Mutations in a nanobody designed against ThiS

The target is the thiamine biosynthesis protein ThiS from Streptomycetaceae.

Target sequence: MSASKTASTTGPMTVSVNGEPRQLPGGTTLDLLVAELTPARSGVAAAVNEQVVPRGQWPATPLDDGDRVEVLTAVQGG

Starting nanobody, numbered sequentially: QVQLQESGGGLVQPGGSLRLSCTASESSSSIVAMGWYRQISGKERELVARIWIVVGRTDYSDSVKGRFTITRDNTKNTVYLQMNSLKRGDTAVYYCNAWDLLGPGIEEIWGQGTQVTVSS

Computed backbone of the complex, before any changes:
Amino acid sequence: MSASKTASTTGPMTVSVNGEPRQLPGGTTLDLLVAELTPARSGVAAAVNEQVVPRGQWPATPLDDGDRVEVLTAVQGG
Amino acid sequence: QVQLQESGGGLVQPGGSLRLSCTASESSSSIVAMGWYRQISGKERELVARIWIVVGRTDYSDSVKGRFTITRDNTKNTVYLQMNSLKRGDTAVYYCNAWDLLGPGIEEIWGQGTQVTVSS
């Protein structure tokens, strides 16, 4: 199997997280972003550009400059 | 203000081994990823190996998978690249790389580079 190894790892990219801009390293996938946002290991849902991404697919979901990410946790903070 | 200090390069015969190390300077708990890139003469810099600090996941290029291993010493802000079964095609300048959170943004940091030469 030949996986695409095109490394788009240079330069930061900017995404929107719950409506607020955030810079990320090039090459960041959804699981990495969620890990930086919350220590919660369960009760977390995520969507990219209005499409819900199942947790098992987060590591295989690369983020691109301009993506809109929504992260929701079961623990409500007010 | 994070600085990366690399060591471990040199000359080695094909089939030999080298271990590179890279230490991030003081107070670097804000580093989210560290790794190694290399620049083969005449080519663009390419990823060799990377470790994502919080998740612990490692990434390797296909050309080094199975031969190179990246590890991290959490107590020293240091990553190591163990390079086994070296080939002439691995000859390159190897650069340590890190991503550091800086207040509202993020910064990509590069080491000075260390030469690895595999000669027959």

All structures and outcomes described here are computed predictions, and none has been measured experimentally.

(1) Following V54→R in CDR2, the nanobody is predicted to bind far more strongly. The starting design has no reliable pose, whereas the arginine lies against target helix residues A35 and E36 and forms a salt bridge with E36. This charge pairing, unavailable to valine, probably anchors the loop. The mutant becomes the current lead.

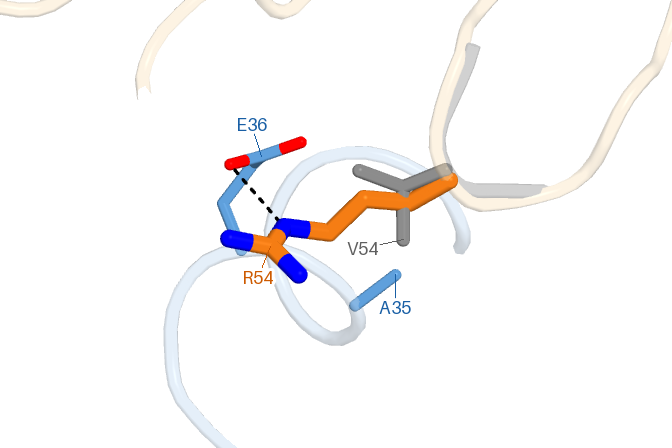
V54→R beside target A35 and E36, with the old side chain gray, the new one orange and target residues blue. Each close-up shows one of several predicted models, with close polar atoms joined by dashes; the text follows the consensus of the predictions, so the two can differ.

(2) According to the prediction, V55→L/G105→D/I106→L binds about as well as the current lead, which is retained. In CDR2, the longer L55 extends its contact from target L32 to D31 and A35. In CDR3, D105 only grazes target Q23, as glycine did, and L106 reproduces the contacts of isoleucine.

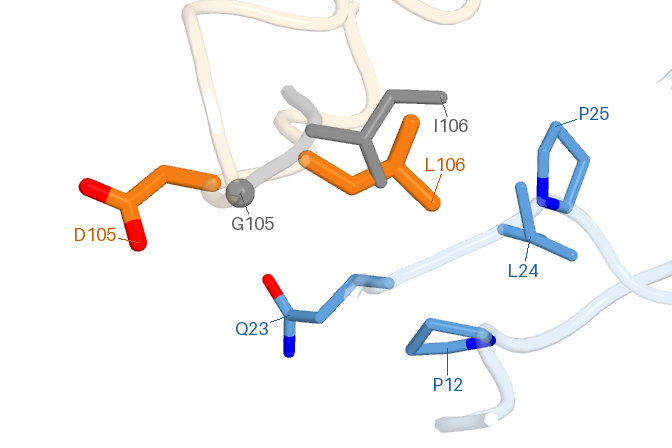
I106→L and G105→D with target P12, Q23, L24 and P25.

(3) V32→L/R54→G/L101→T is probably a worse binder. The new CDR1 leucine still meets target P25 and E36, but G54 forfeits the salt bridge to E36, and the shorter T101 in CDR3 scarcely reaches that glutamate. The pose shifts, and binder R57 loses its salt bridge to target D31. A looser hold on the acidic helix is the likely cause.

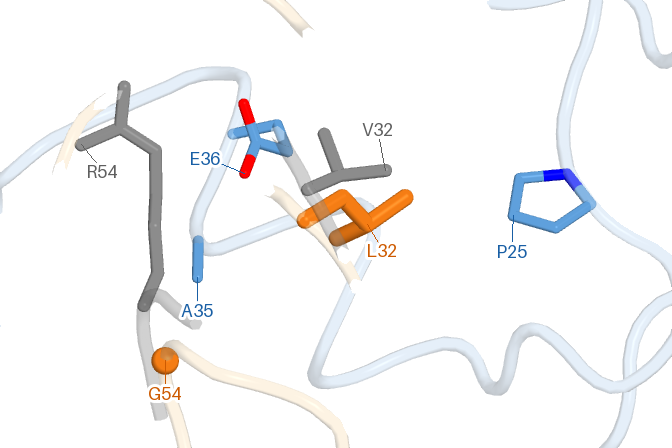
V32→L and R54→G with target P25, A35 and E36.

(4) Within the nanobody, V55→L/G105→T increases predicted affinity and becomes the current lead. L55 again spreads across target D31, L32 and A35, while T105 rests on target Q23, which glycine hardly reached. Both add plausible packing, although neither is tested alone.

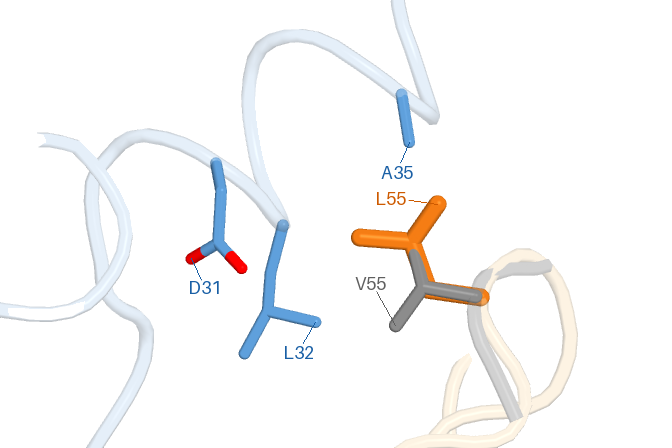
V55→L with target D31, L32 and A35.

(5) Following W99→L/P104→E/T105→D in CDR3, predicted binding is far weaker. In the lead, W99 covers target G11, P12 and P25, P104 makes a backbone-to-backbone hydrogen bond with target Q23, and T105 leans on the same residue. The mutant has no dependable pose. Losing proline's rigidity or adding adjacent negative charges may unsettle the loop.

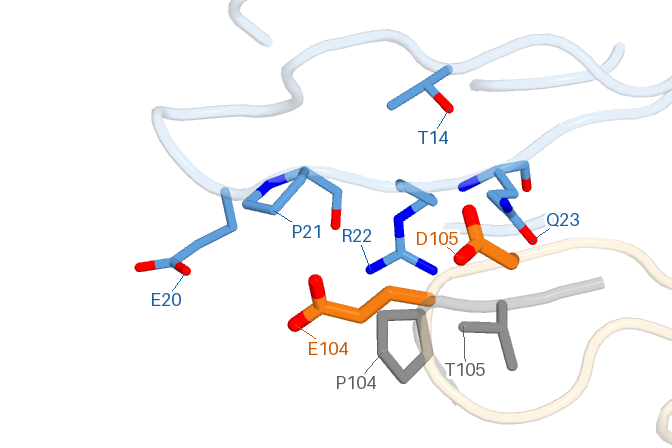
P104→E and T105→D overlaid on the lead's pose, with target T14 and E20 to Q23.

(6) The model has R54→Y/L55→I binding far worse than the current lead, with no credible pose. Tyrosine cannot replace the salt bridge to target E36, and isoleucine, branched nearer the backbone, may fit less well over target D31, L32 and A35.

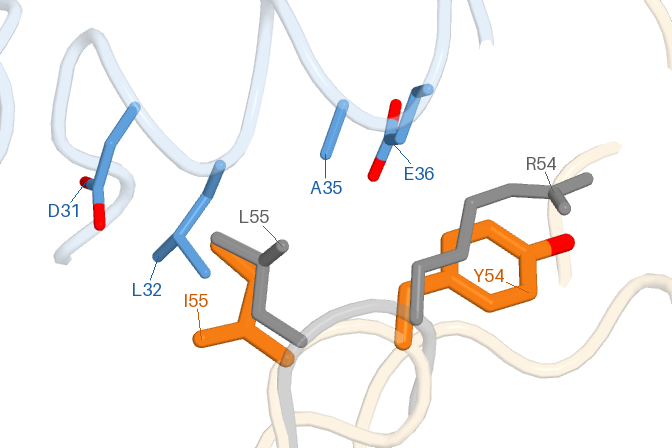
L55→I and R54→Y with target D31, L32, A35 and E36.

(7) R54→K/I106→Y is probably a far worse binder. Lysine preserves the salt bridge to target E36 but no longer touches A35. Y106 stays on target L24 and P25 but loses the backbone hydrogen bond to Q23, and the pose shifts. Keeping a positive charge at position 54 is thus insufficient in this combination.

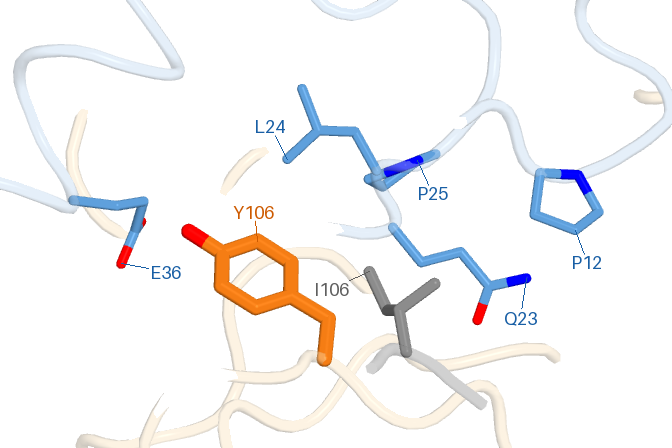
I106→Y with target P12, Q23, L24, P25 and E36.

(8) On its own, I106→F sharply decreases computed affinity. The ring contacts target L24 and E36 rather than Q23, L24 and P25, and in the altered pose neither F106 nor binder P104 hydrogen-bonds to target Q23. An aromatic side chain appears to pull CDR3 out of register with this strand, which could also explain the preceding mutant.

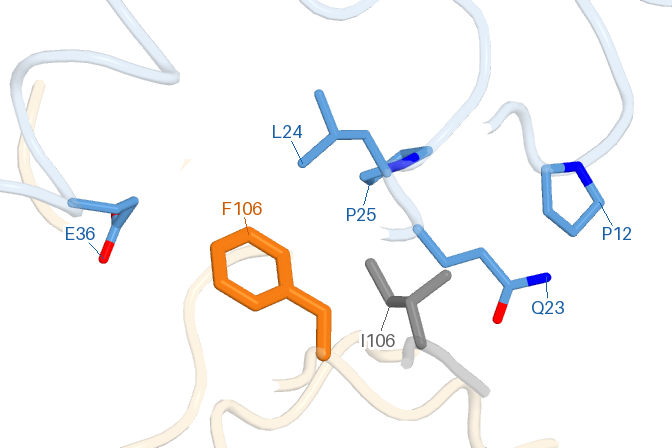
I106→F with target P12, Q23, L24, P25 and E36.

(9) Following R57→N/E108→R, the nanobody is expected to bind far more weakly, and no reliable pose emerges. In the lead, R57 of CDR2 hydrogen-bonds to target T29 and pairs with the charge of D31, whereas E108 of CDR3 only brushes target T10. The short, neutral asparagine is therefore the likelier culprit.

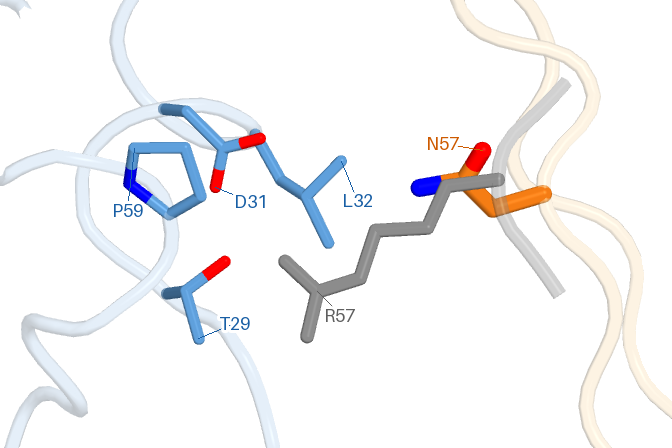
R57→N with target T29, D31, L32 and P59.

(10) According to the prediction, R50→S binds far worse than the current lead. This CDR2 arginine donates a hydrogen bond to the backbone of target G26, in the loop after the strand. Serine is presumably too short to substitute, and this mutation alone leaves the complex without a convincing pose.

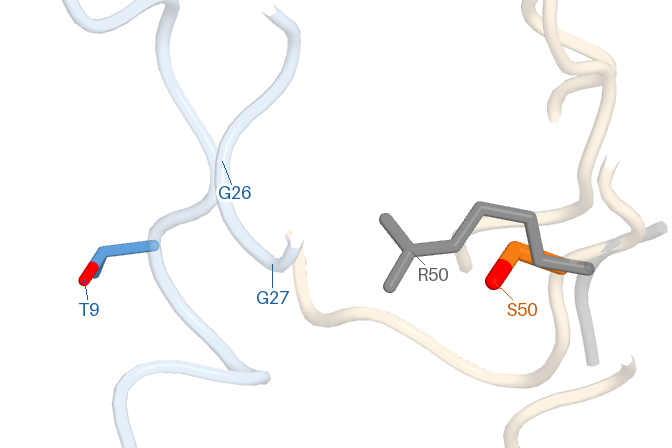
R50→S with target T9, G26 and G27.

(11) V32→F/G103→A is probably a neutral change, and the lead stands. Where valine touched only target E36, F32 also reaches target P25, T28, L32 and L33. A103 loses glycine's faint contact with target R22, and the pose moves, breaking the hydrogen bonds from binder P104 and I106 to target Q23. Extra packing may be offset by poorer strand pairing.

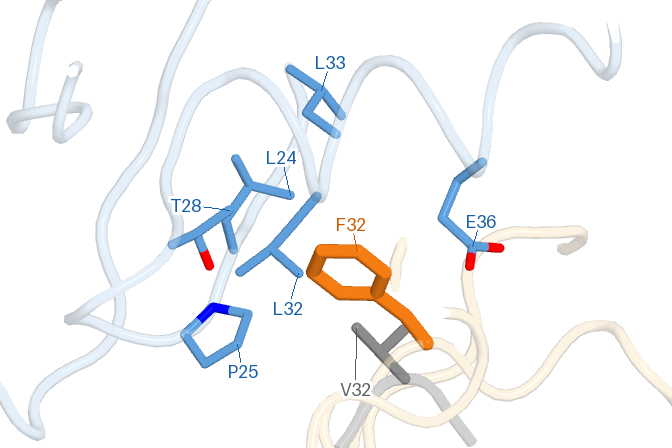
V32→F with target L24, P25, T28, L32, L33 and E36.

(12) Within the nanobody, R54→V/T105→G/I106→L greatly decreases predicted affinity. The reversions remove the side chains that met target E36 and Q23. As in the starting design, which also has V54, no pose can be assigned with confidence, consistent with an anchoring role for the arginine.

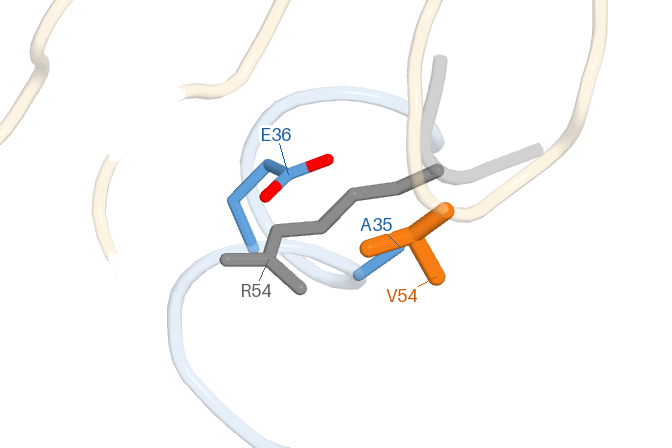
R54→V with target A35 and E36.

(13) Following R54→L/T105→I/I106→L, modelled binding is far weaker. L54 still lies against target A35 and E36 but cannot form a salt bridge. I105 makes no lasting contact, and L106 keeps its packing while losing the hydrogen bond to target Q23. Nonpolar contact seems a poor substitute for these polar interactions.

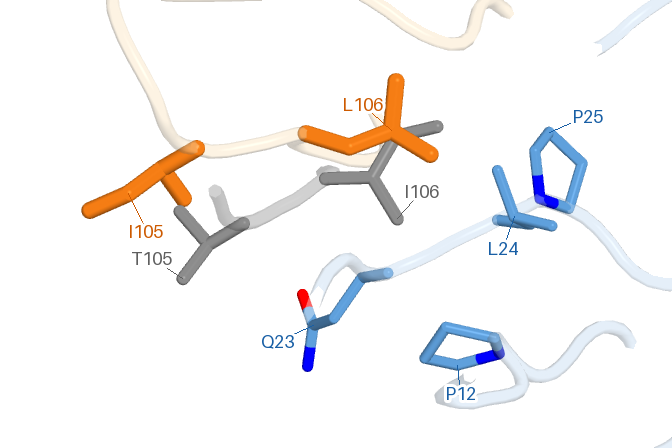
I106→L and T105→I with target P12, Q23, L24 and P25.

(14) R57→G is predicted to bind far worse than the current lead and yields no trustworthy pose. Glycine removes both the hydrogen bond to target T29 and the salt bridge to D31, and may also loosen the loop. The result isolates the importance of R57, which the ninth mutant only suggested.

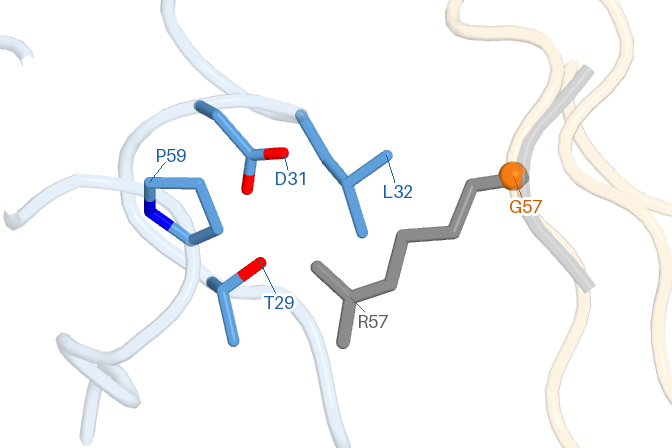
R57→G overlaid on the lead's pose, with target T29, D31, L32 and P59.

(15) P104→H/T105→S/I106→L is probably a much poorer binder. Neither H104 nor S105 holds a stable contact, and although L106 remains on the strand, the backbone hydrogen bonds to target Q23 disappear. Proline may help by holding CDR3 in a shape suited to this pairing.

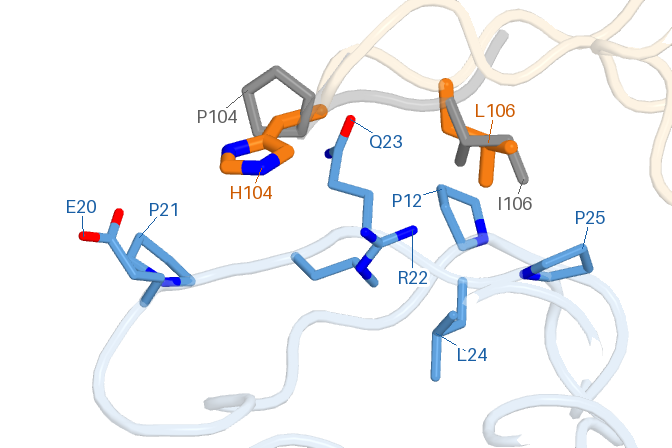
I106→L and P104→H with target P12 and E20 to P25.

(16) By itself, I106→L decreases predicted affinity. Leucine retains the backbone hydrogen bond to target Q23 and the packing on Q23, L24 and P25, so the contacts do not explain the loss. It may contribute to the declines of earlier mutants that carry it.

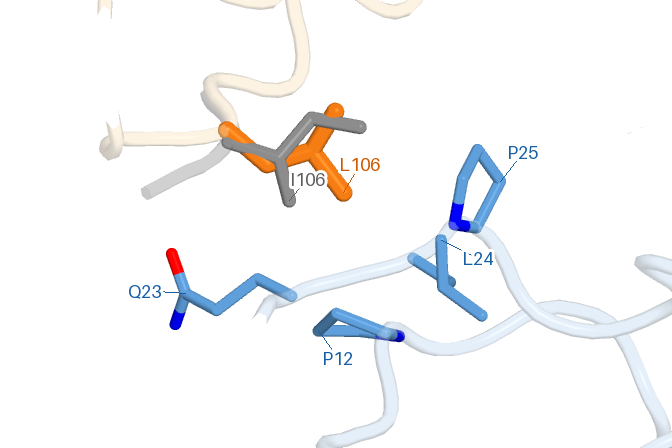
I106→L with target P12, Q23, L24 and P25.

(17) Following W52→Y/T105→G/I106→V, computed binding is far weaker. In CDR2, tryptophan spans target P25, G27, T28 and L32; the smaller tyrosine gains a hydrogen bond to T28 but abandons P25 and G27. G105 makes no persistent contact, and V106 slips to target R22. The displaced nanobody also loses its bonds to target Q23, G26 and D31, suggesting that the smaller side chains no longer seat it properly.

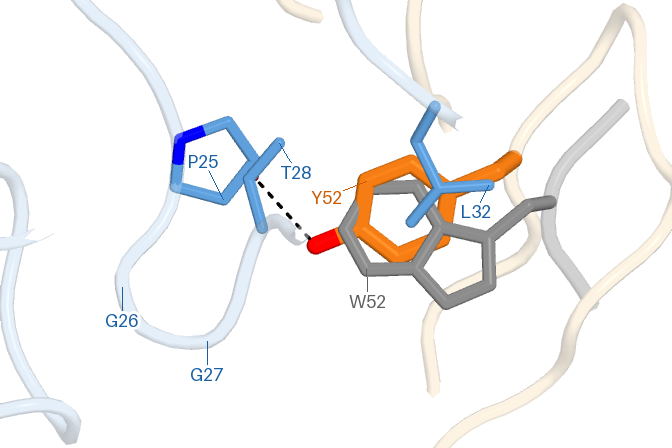
W52→Y with target P25 to T28 and L32.

(18) According to the prediction, V32→I/W99→Q/I106→L binds better than the current lead and replaces it. I32 adds target P25 to its contact with E36. Q99 keeps only target P25, vacating G11 and P12, while L106 now reaches P12 and retains its hydrogen bond to Q23. Binder G103 gains a backbone hydrogen bond to target R22. Since I106→L alone is unfavorable, its effect may depend on room left by the tryptophan, though no mutation can be credited individually.

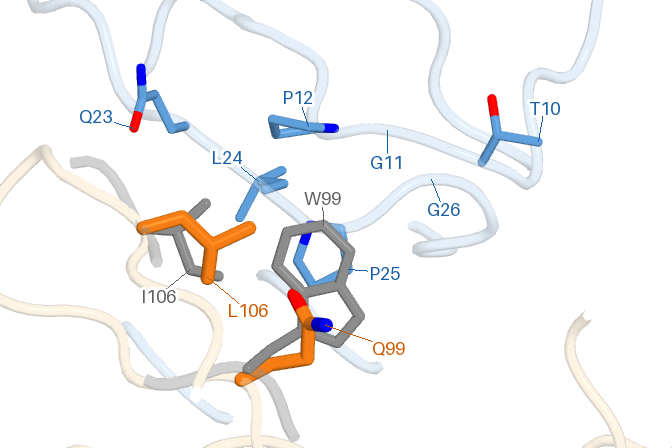
I106→L and W99→Q with target T10 to P12 and Q23 to G26.

(19) I31→F/D100→R/L102→V is probably a better binder and becomes the current lead. None of these CDR1 and CDR3 positions steadily touches the target, before or after mutation. Elsewhere, binder W52 regains contact with target G27 and binder L101 settles on target E36, while the hydrogen bond to target R22 is lost. The benefit is presumably indirect, perhaps through loop shape or overall charge.

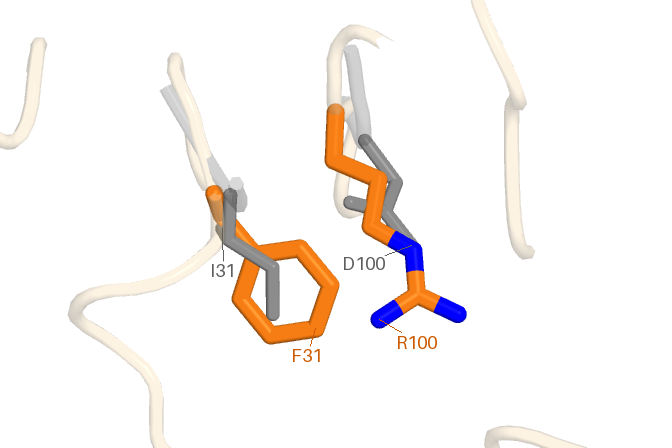
I31→F and D100→R, with no target residue near enough to be drawn.

This last mutant is the best design overall, with a confidently modelled interface and far stronger predicted binding than the start. It carries I31→F/V32→I/V54→R/V55→L/W99→Q/D100→R/L102→V/G105→T/I106→L.

Final nanobody: QVQLQESGGGLVQPGGSLRLSCTASESSSSFIAMGWYRQISGKERELVARIWIRLGRTDYSDSVKGRFTITRDNTKNTVYLQMNSLKRGDTAVYYCNAQRLVGPTLEEIWGQGTQVTVSS

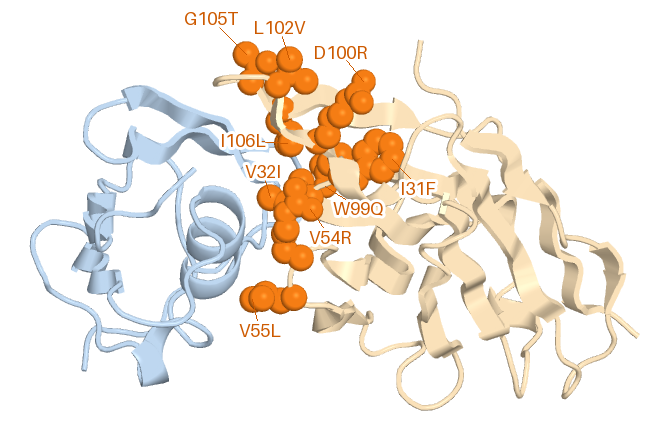
The final complex, with the target pale blue, the nanobody pale orange and side chains differing from the start as orange spheres.

Against ThiS, the predictions favor long, positively charged side chains in CDR2: R54 for target E36, R57 for target T29 and D31, and R50 for the backbone of target G26. Around these they favor close packing, with the broad ring of W52 across target P25 to L32, L55 on the helix, and I32 and L101 beside target E36. In CDR3 they favor P104 and an aliphatic residue at 106, both hydrogen-bonded through the backbone to target Q23, with leucine preferred only in the design that also introduces I32 and Q99. They argue against shortening or neutralizing the arginines, placing an aromatic ring at 106, and disturbing the pairing with target Q23, a loss that additional contacts elsewhere at best offset.